Designing a minibinder for an archaeal Panacea domain protein

The binder covers a surface of short helical stretches and loops, where exposed aromatic rings lie among charged side chains. That surface belongs to the antitoxin SocA-like Panacea domain-containing protein from an unclassified archaeon. Nothing here is measured: all structures and outcomes come from computational prediction.

Target sequence: MAVSLRKKKLAGFVEALKEASVLDFKVSYFNNRLKLQKLVYLADAYYRIKLGYGNSYNMYIHGPYSPNLAEDYYKIDIITPAETVNLTDEFTRLVKGKSEEWLELAATALMIRKRYPEIDENHVIKLVRSGKPWAEEEVLKDIITELRI

Starting binder, 71 residues: MDGFAPQLEGHYTDEEVKEYVKKNYPELKLELIEKLSLKSDDEDGIYEYLYKFKDKDGNIHYINVLSDKEN

The predicted pose of the binder on its target:
Amino acid sequence: MAVSLRKKKLAGFVEALKEASVLDFKVSYFNNRLKLQKLVYLADAYYRIKLGYGNSYNMYIHGPYSPNLAEDYYKIDIITPAETVNLTDEFTRLVKGKSEEWLELAATALMIRKRYPEIDENHVIKLVRSGKPWAEEEVLKDIITELRI
Amino acid sequence: MDGFAPQLEGHYTDEEVKEYVKKNYPELKLELIEKLSLKSDDEDGIYEYLYKFKDKDGNIHYINVLSDKEN
Repeated sequence: MAVSLRKKKLAGFVEALKEASVLDFKVSYFNNRLKLQKLVYLADAYYRIKLGYGNSYNMYIHGPYSPNLAEDYYKIDIITPAETVNLTDEFTRLVKGKSEEWLELAATALMIRKRYPEIDENHVIKLVRSGKPWAEEEVLKDIITELRI
Repeated sequence: MDGFAPQLEGHYTDEEVKEYVKKNYPELKLELIEKLSLKSDDEDGIYEYLYKFKDKDGNIHYINVLSDKEN
């Protein structure tokens, strides 16, 4: 049975994340599944690393989430013939060392910015915090600056 | 946040998830076609269940359920 290009790219992306010391993905850890969701979103939606999930993201309680990505990491062994995926240095520097909570806020802010490209930064922060009151304003300001959104 | 794709937190049985969609989205006539989860226990102690439904028009909808207990 042929493995789809989307699944081959996902395997390649997971390998690239491990090689860059961004994430050693283990599907058995919820933390890793949440991180992978945000990493794929940031890569696909902002850093032009096209993985084929960009149109399937919705805002969930833990930020942007693609059920199609979840289906792929449950249904297949992530050890499949991989399609090489190159991470940009800019993407790697952004995400290396970041917590799941940082990635969740970054992905959330980006999704809001893409939905409302003309609102000011304070409005983006208010929209993020309306669904995530635990998120501190200064953290969100730093994220917005670092992402340049 | 458009469309049907809820994420629920709590302890739900398969029947309760099916009743949730029947009660909240009756016009879609959702049919459960697949339930996806880890084959083993989650190392962080979170049980996650992805319920894949098909509506009357053939469109796919998901419900993601998070719980600290197995369903």

At the start, the binder's first strand and the loop before it meet target Tyr60 and Ile61. Its other strands face the target helix bearing Glu71, Tyr74 and Lys75, and a binder loop reaches the target's Ser28 to Arg33 stretch. Mutations are always in the binder, and each mutant is compared with the template, the best design so far.

Carrying Q7M+L36K+L38I+E43D, the binder is predicted to bind far worse than the template. No reliable pose emerges, so only the old contacts can guide us. Methionine cannot make Gln7's hydrogen bond to the backbone of target Ile61, and lysine puts a positive charge where Leu36 touches target Lys75. Either could hurt.

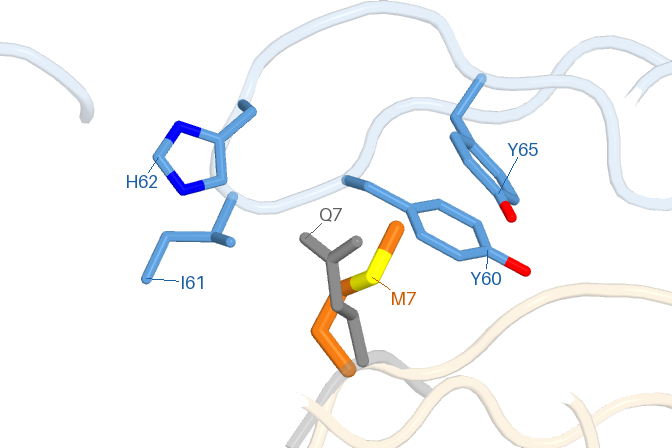
Q7M overlaid on the template's pose near Tyr60, Ile61 and His62, with the old side chain gray, the new one orange and target residues blue. Dashes in these pictures mark polar contacts in a single prediction; a bond that most other predictions lack is treated as absent in the text.

What is modeled next is Q7R+E9K+L66F, and it appears to impair binding severely. The complex is too uncertain to read. Two positive charges arrive near target Ile61, and a rigid ring replaces Leu66 against target Phe30, but their effects cannot be separated.

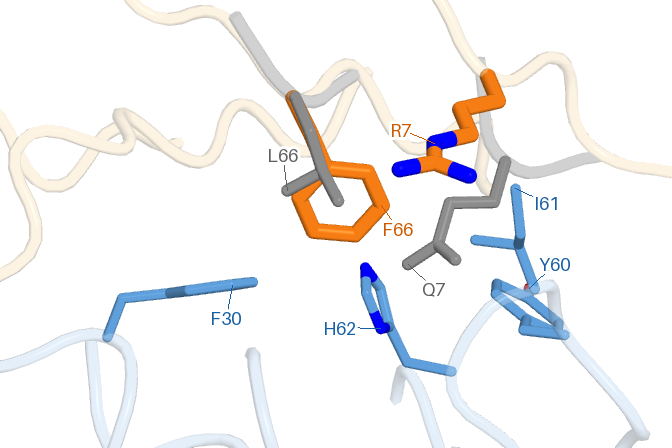
Q7R and L66F overlaid on the template's pose, with target Phe30, Tyr60 and Ile61.

On this prediction, E34K+L50F+L66F would make binding much weaker. The binder finds no settled placement. Reversing Glu34's charge might ease repulsion from target Glu71, but it forfeits a salt bridge to target Lys75. Phenylalanine may also crowd Leu50's spot on target Ala70 and Glu71.

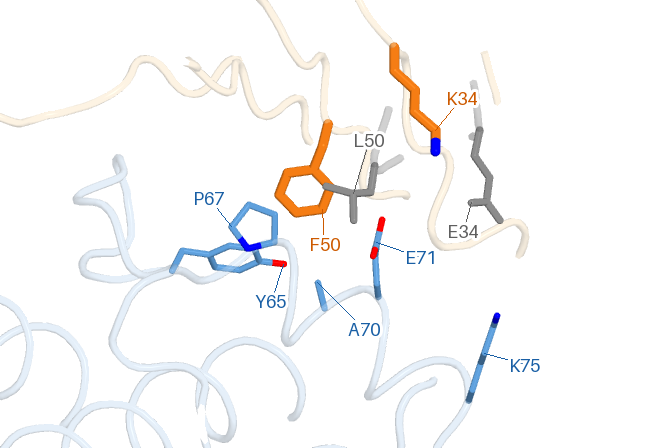
L50F and E34K with target Ala70, Glu71 and Lys75.

The M1S+E34D+L38D+L66M mutant is compared with the template, and its predicted binding is far worse. Its pose is unreliable. One suspect is aspartate at 38, a charge where leucine lies against the nonpolar surfaces of target Val27 and Tyr74.

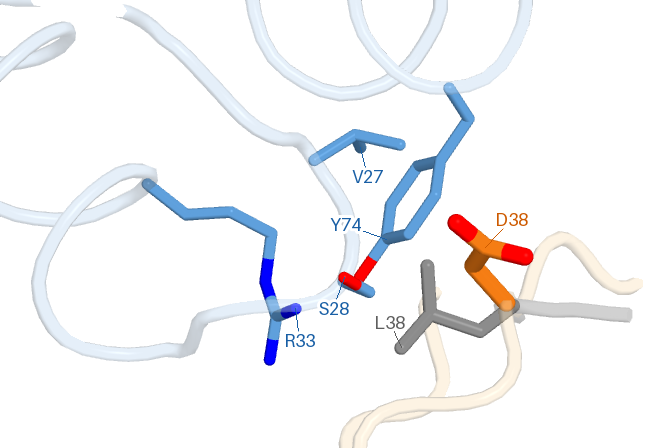
L38D with target Val27, Ser28 and Tyr74.

With L36N+E48W+Y62I, the binder is expected to bind much more weakly. No dependable complex forms. Tryptophan cannot replace Glu48's salt bridge to target Arg33, and isoleucine lacks the hydroxyl with which Tyr62 bonds to target Glu71, so lost polar pairing is a plausible cause.

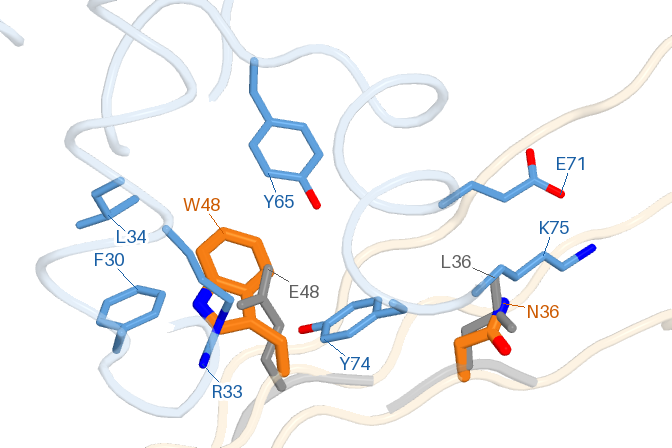
E48W and L36N overlaid on the template's pose, with target Arg33, Tyr65, Glu71 and Tyr74.

Modeled alone, A5S appears to impair binding. Ala5 rests on target Tyr60 and hydrogen-bonds to it through the binder backbone. Serine keeps that backbone, so perhaps its hydroxyl suits the ring less well than a plain methyl, though the new pose is too doubtful to tell.

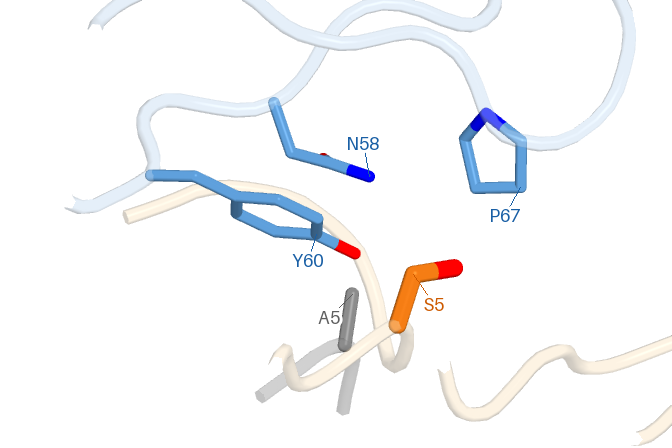
A5S with target Asn58, Tyr60 and Pro67.

By prediction, M1E+A5Q+K52L+Y62L would weaken binding greatly. The placement is again uncertain. The leucines remove both Lys52's salt bridge and Tyr62's hydrogen bond to target Glu71, which may leave that acid poorly partnered.

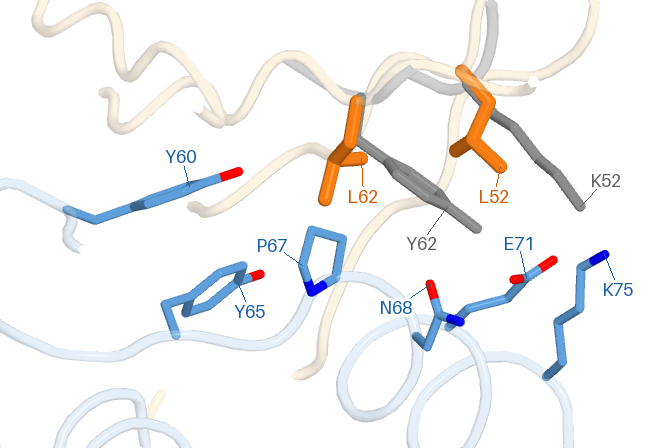
Y62L and K52L overlaid on the template's pose, with target Pro67, Asn68 and Glu71.

Set against the template, F4I+E9Y+K18L+L38I is judged better in predicted binding. Glu9 only grazes the target, whereas Tyr9 lies against target Ile61 and hydrogen-bonds to its backbone. Ile38 keeps leucine's contacts, and positions 4 and 18 make no lasting ones. Binder Asp42 also gains a bond to the backbone of target Asn31. Tyr9 is the most visible explanation, though it is not isolated. This mutant becomes the template.

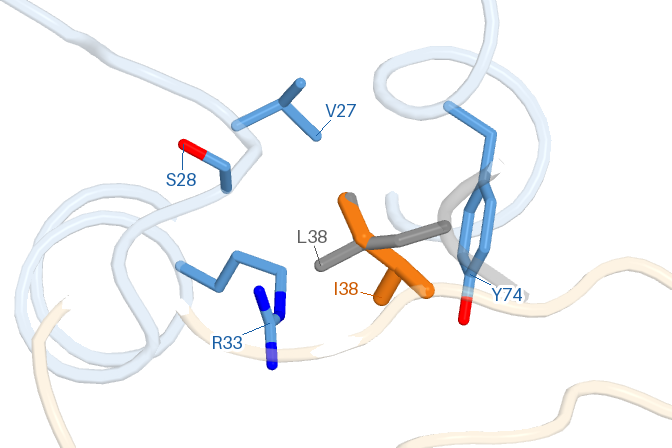
L38I with target Val27, Ser28 and Tyr74.

Carrying M1L+E34M+S37Q+K52R, the binder is predicted to fare far worse. There is no trustworthy pose. Methionine gives up Glu34's salt bridge to target Lys75, and arginine, though still positive, may meet target Glu71 differently from Lys52.

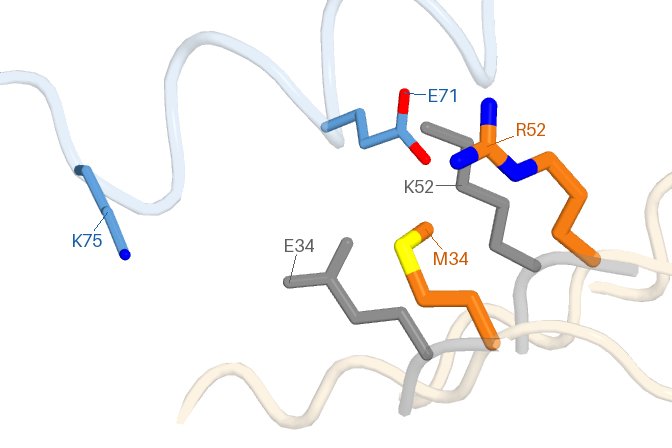
E34M and K52R with target Glu71 and Lys75.

The next model has S37G alone, which appears to enhance binding. Serine and glycine both just brush target Tyr74. Elsewhere, binder Tyr62 gains a hydrogen bond to target Asn68, while binder Glu48 loses one to target Tyr65 and binder Glu43 leaves target Phe30. Glycine may let the strand relax, but the contacts do not clearly explain the gain. S37G joins the template.

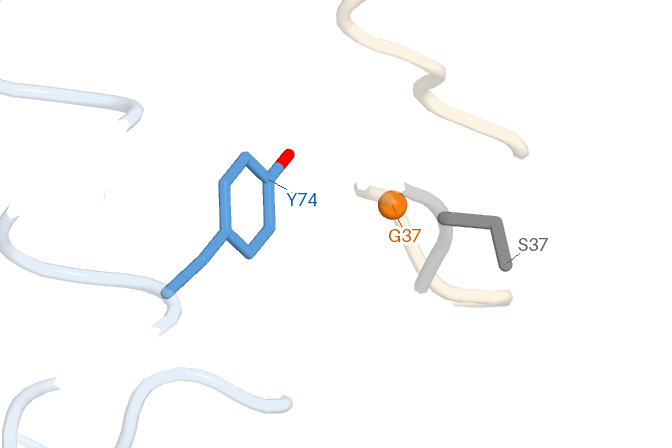
S37G beside target Tyr74.

On this prediction, L66D would make binding far weaker. Leu66 sits against target Phe30, whereas aspartate makes no stable contact, and binder Tyr62 loses its bond to target Asn68. This lone mutation suggests that the ring needs a hydrophobic neighbor, a role a short, water-loving acid fills poorly.

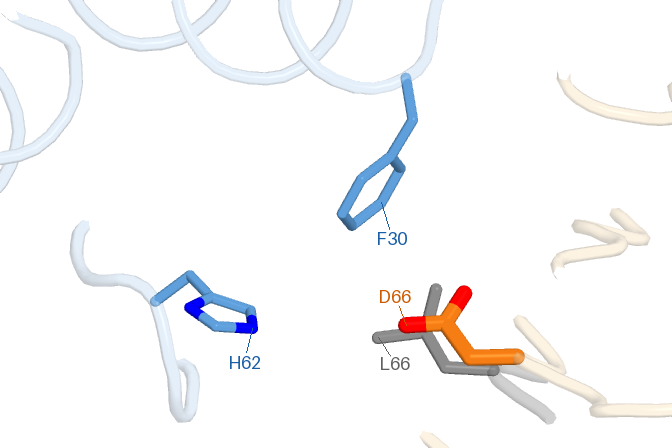
L66D with target Phe30 and His62.

Compared with the template, D41H+L50S+Y62H comes out far worse in predicted binding. Its placement is unresolved. In the template, Asp41 holds target Ser28 by backbone and side-chain hydrogen bonds, the backbone link being one that binder Glu43 makes in the starting design. Histidine may disturb this grip, while the smaller residues at 50 and 62 would cover less of the helix around target Glu71.

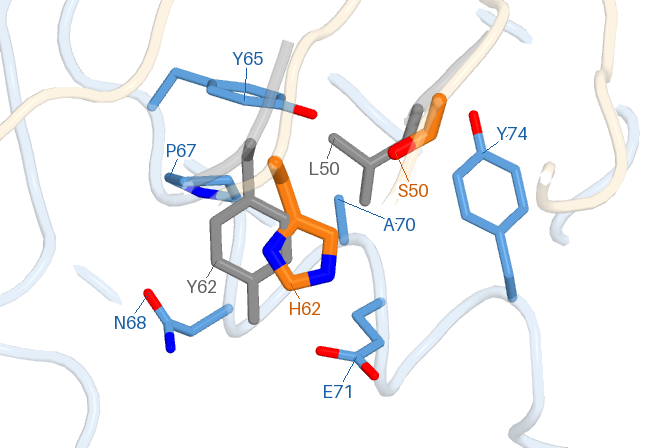
Y62H and L50S overlaid on the template's pose, with target Pro67, Ala70, Glu71 and Tyr74.

With L36I+D44E+N71Q, the binder is expected to bind better. Ile36 keeps target Tyr74 but drops leucine's contacts with target Glu71 and Lys75, and neither binder Glu44 nor Gln71 touches the target consistently. Binder Glu48 now leans on target Phe30, while binder Ile38 and Tyr62 lose their links to target Ser28 and Asn68, respectively. Branched isoleucine generally suits a strand, but the contacts offer no clear cause. All three mutations enter the template.

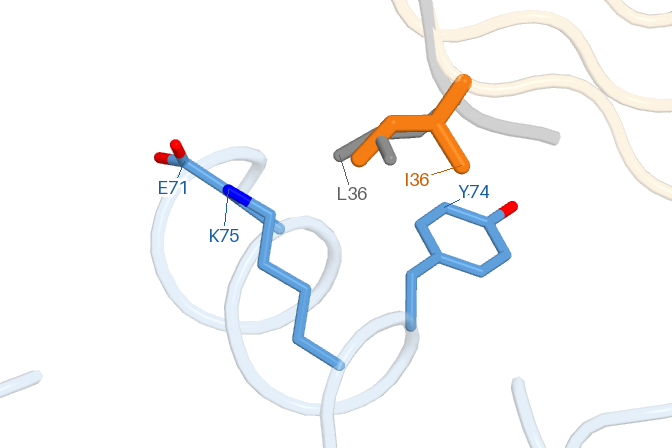
L36I with target Glu71, Tyr74 and Lys75.

Modeled by itself, D42L appears to impair binding sharply. Asp42 touches target Tyr29 and Phe30 and hydrogen-bonds to the backbone of target Phe30 and Asn31. Leucine retains only the Tyr29 contact, and neighboring Asp41 loses its hold on target Ser28. The carboxylate probably anchors this loop, something leucine cannot do despite its similar shape.

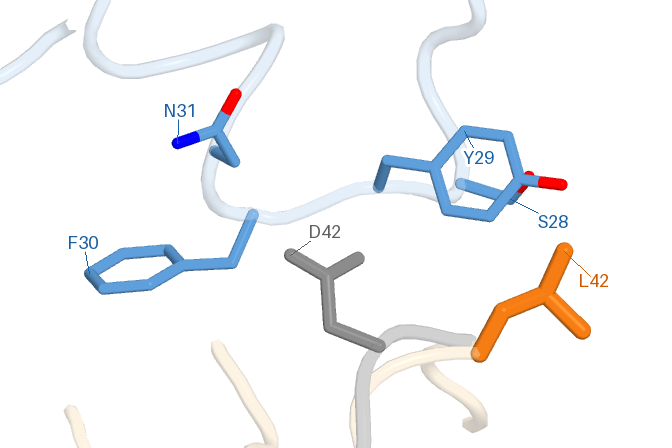
D42L with target Ser28, Tyr29, Phe30 and Asn31.

The prediction for Q7F+I36M+D41E is weaker binding. Yet Phe7 adds target Tyr65 to the existing Tyr60 contact, Met36 reaches target Glu71 as well as Tyr74, and Glu41 preserves aspartate's bonds to target Ser28. The contacts leave this loss unexplained: touching more of the target need not mean fitting it better.

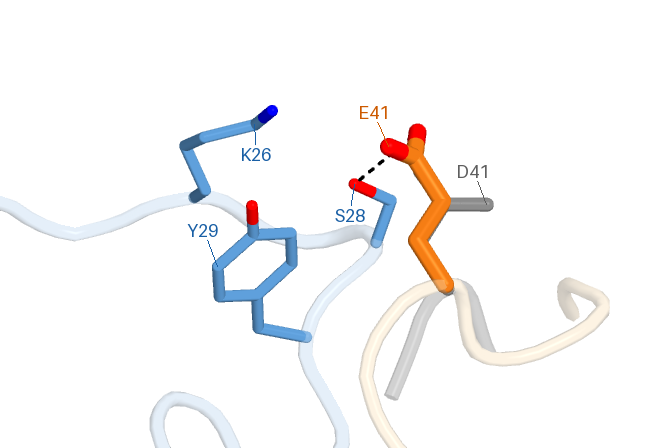
D41E with target Lys26, Ser28 and Tyr29.

The P6Y+Y9S+D42F mutant is judged far worse than the template in modeled binding. No convincing pose remains. Phenylalanine, like leucine, cannot make Asp42's side-chain hydrogen bonds, and serine is probably too short to reach target Ile61 as Tyr9 does.

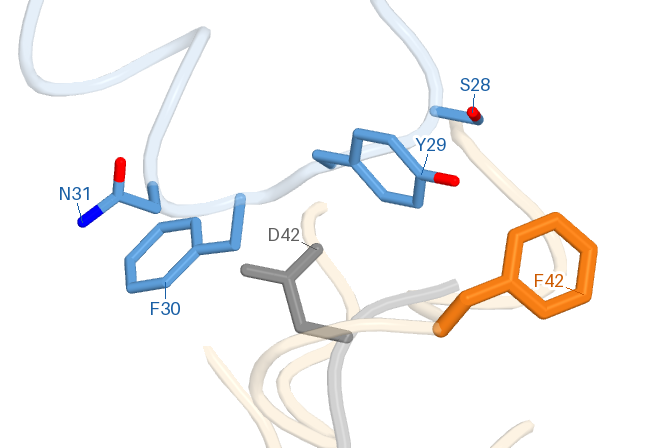
D42F with target Tyr29, Phe30 and Asn31.

Carrying A5Q+D42S+I46Q+L50T, the binder is predicted to bind far worse. Its position is in doubt. Asp42's carboxylate is gone again, and polar side chains replace Ile46 on target Phe30 and Leu50 on target Ala70, Glu71 and Tyr74. Any of these might contribute.

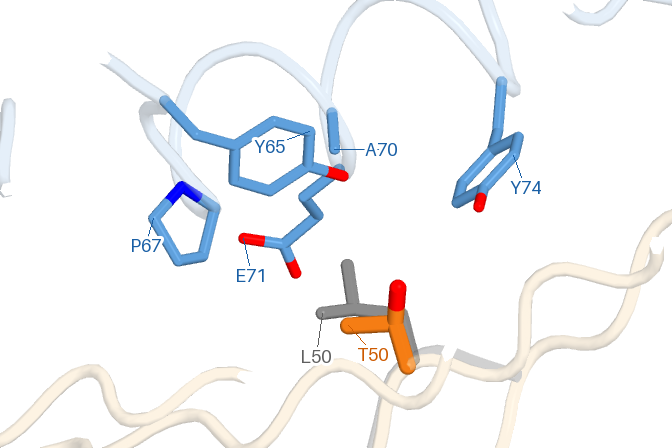
L50T with target Ala70, Glu71 and Tyr74.

What is modeled here is A5G+Y9K+D14L, and it appears to impair binding greatly. Gly5 keeps the backbone bond to target Tyr60, and Leu14 stays off the interface. Lys9 still touches target Ile61 but loses tyrosine's hydrogen bond, although binder Gln7 picks one up to that backbone. Binder Glu48 also leaves target Phe30. Losing the Tyr9 ring or loosening the loop with glycine could be responsible.

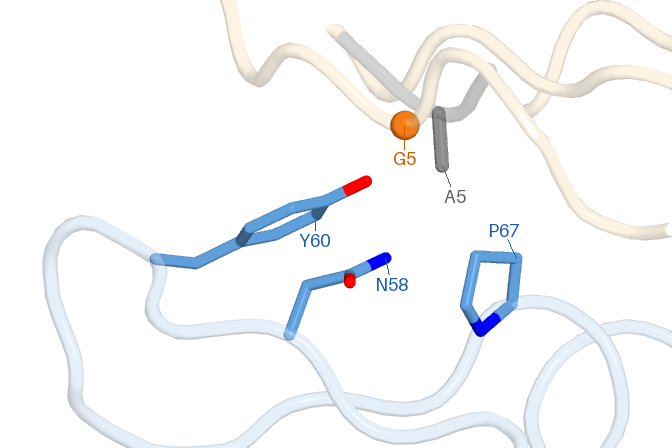
A5G with target Asn58, Tyr60 and Pro67.

The best design overall carries F4I+E9Y+K18L+L36I+S37G+L38I+D44E+N71Q. It is predicted to bind far better than the start, with a confidently modeled interface.

Final binder: MDGIAPQLYGHYTDEEVLEYVKKNYPELKLELIEKIGIKSDDEEGIYEYLYKFKDKDGNIHYINVLSDKEQ

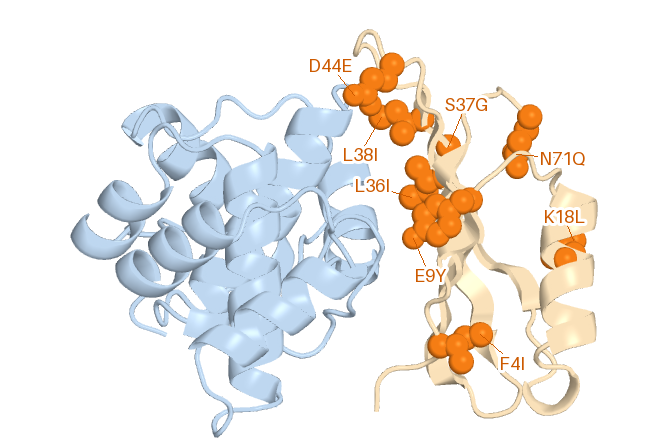
The final complex, with the target pale blue, the binder pale orange and side chains that differ from the start as orange spheres.

The predictions favor a binder that combines polar anchors with hydrophobic cover. The clearest evidence, from single mutations, supports aspartate at 42 for the backbone of target Phe30 and Asn31, leucine over an acid at 66 beside target Phe30, alanine over serine at 5 beside target Tyr60, and glycine over serine at 37.

The remaining preferences rest on grouped mutations and modeled contacts. Hydrogen bonds come from binder Tyr9 to target Ile61, binder Asp41 to target Ser28, and binder Tyr62 to target Glu71. Binder Glu34, Glu48 and Lys52 complement the charges of target Lys75, Arg33 and Glu71, respectively. Medium-sized aliphatic side chains at binder positions 36, 38 and 50 cover target Tyr74, and binder Ile46 helps cover target Phe30. The models argue against putting polar or charged groups at these hydrophobic positions, trading the polar anchors for greasy residues, or assuming that a larger side chain will fit better.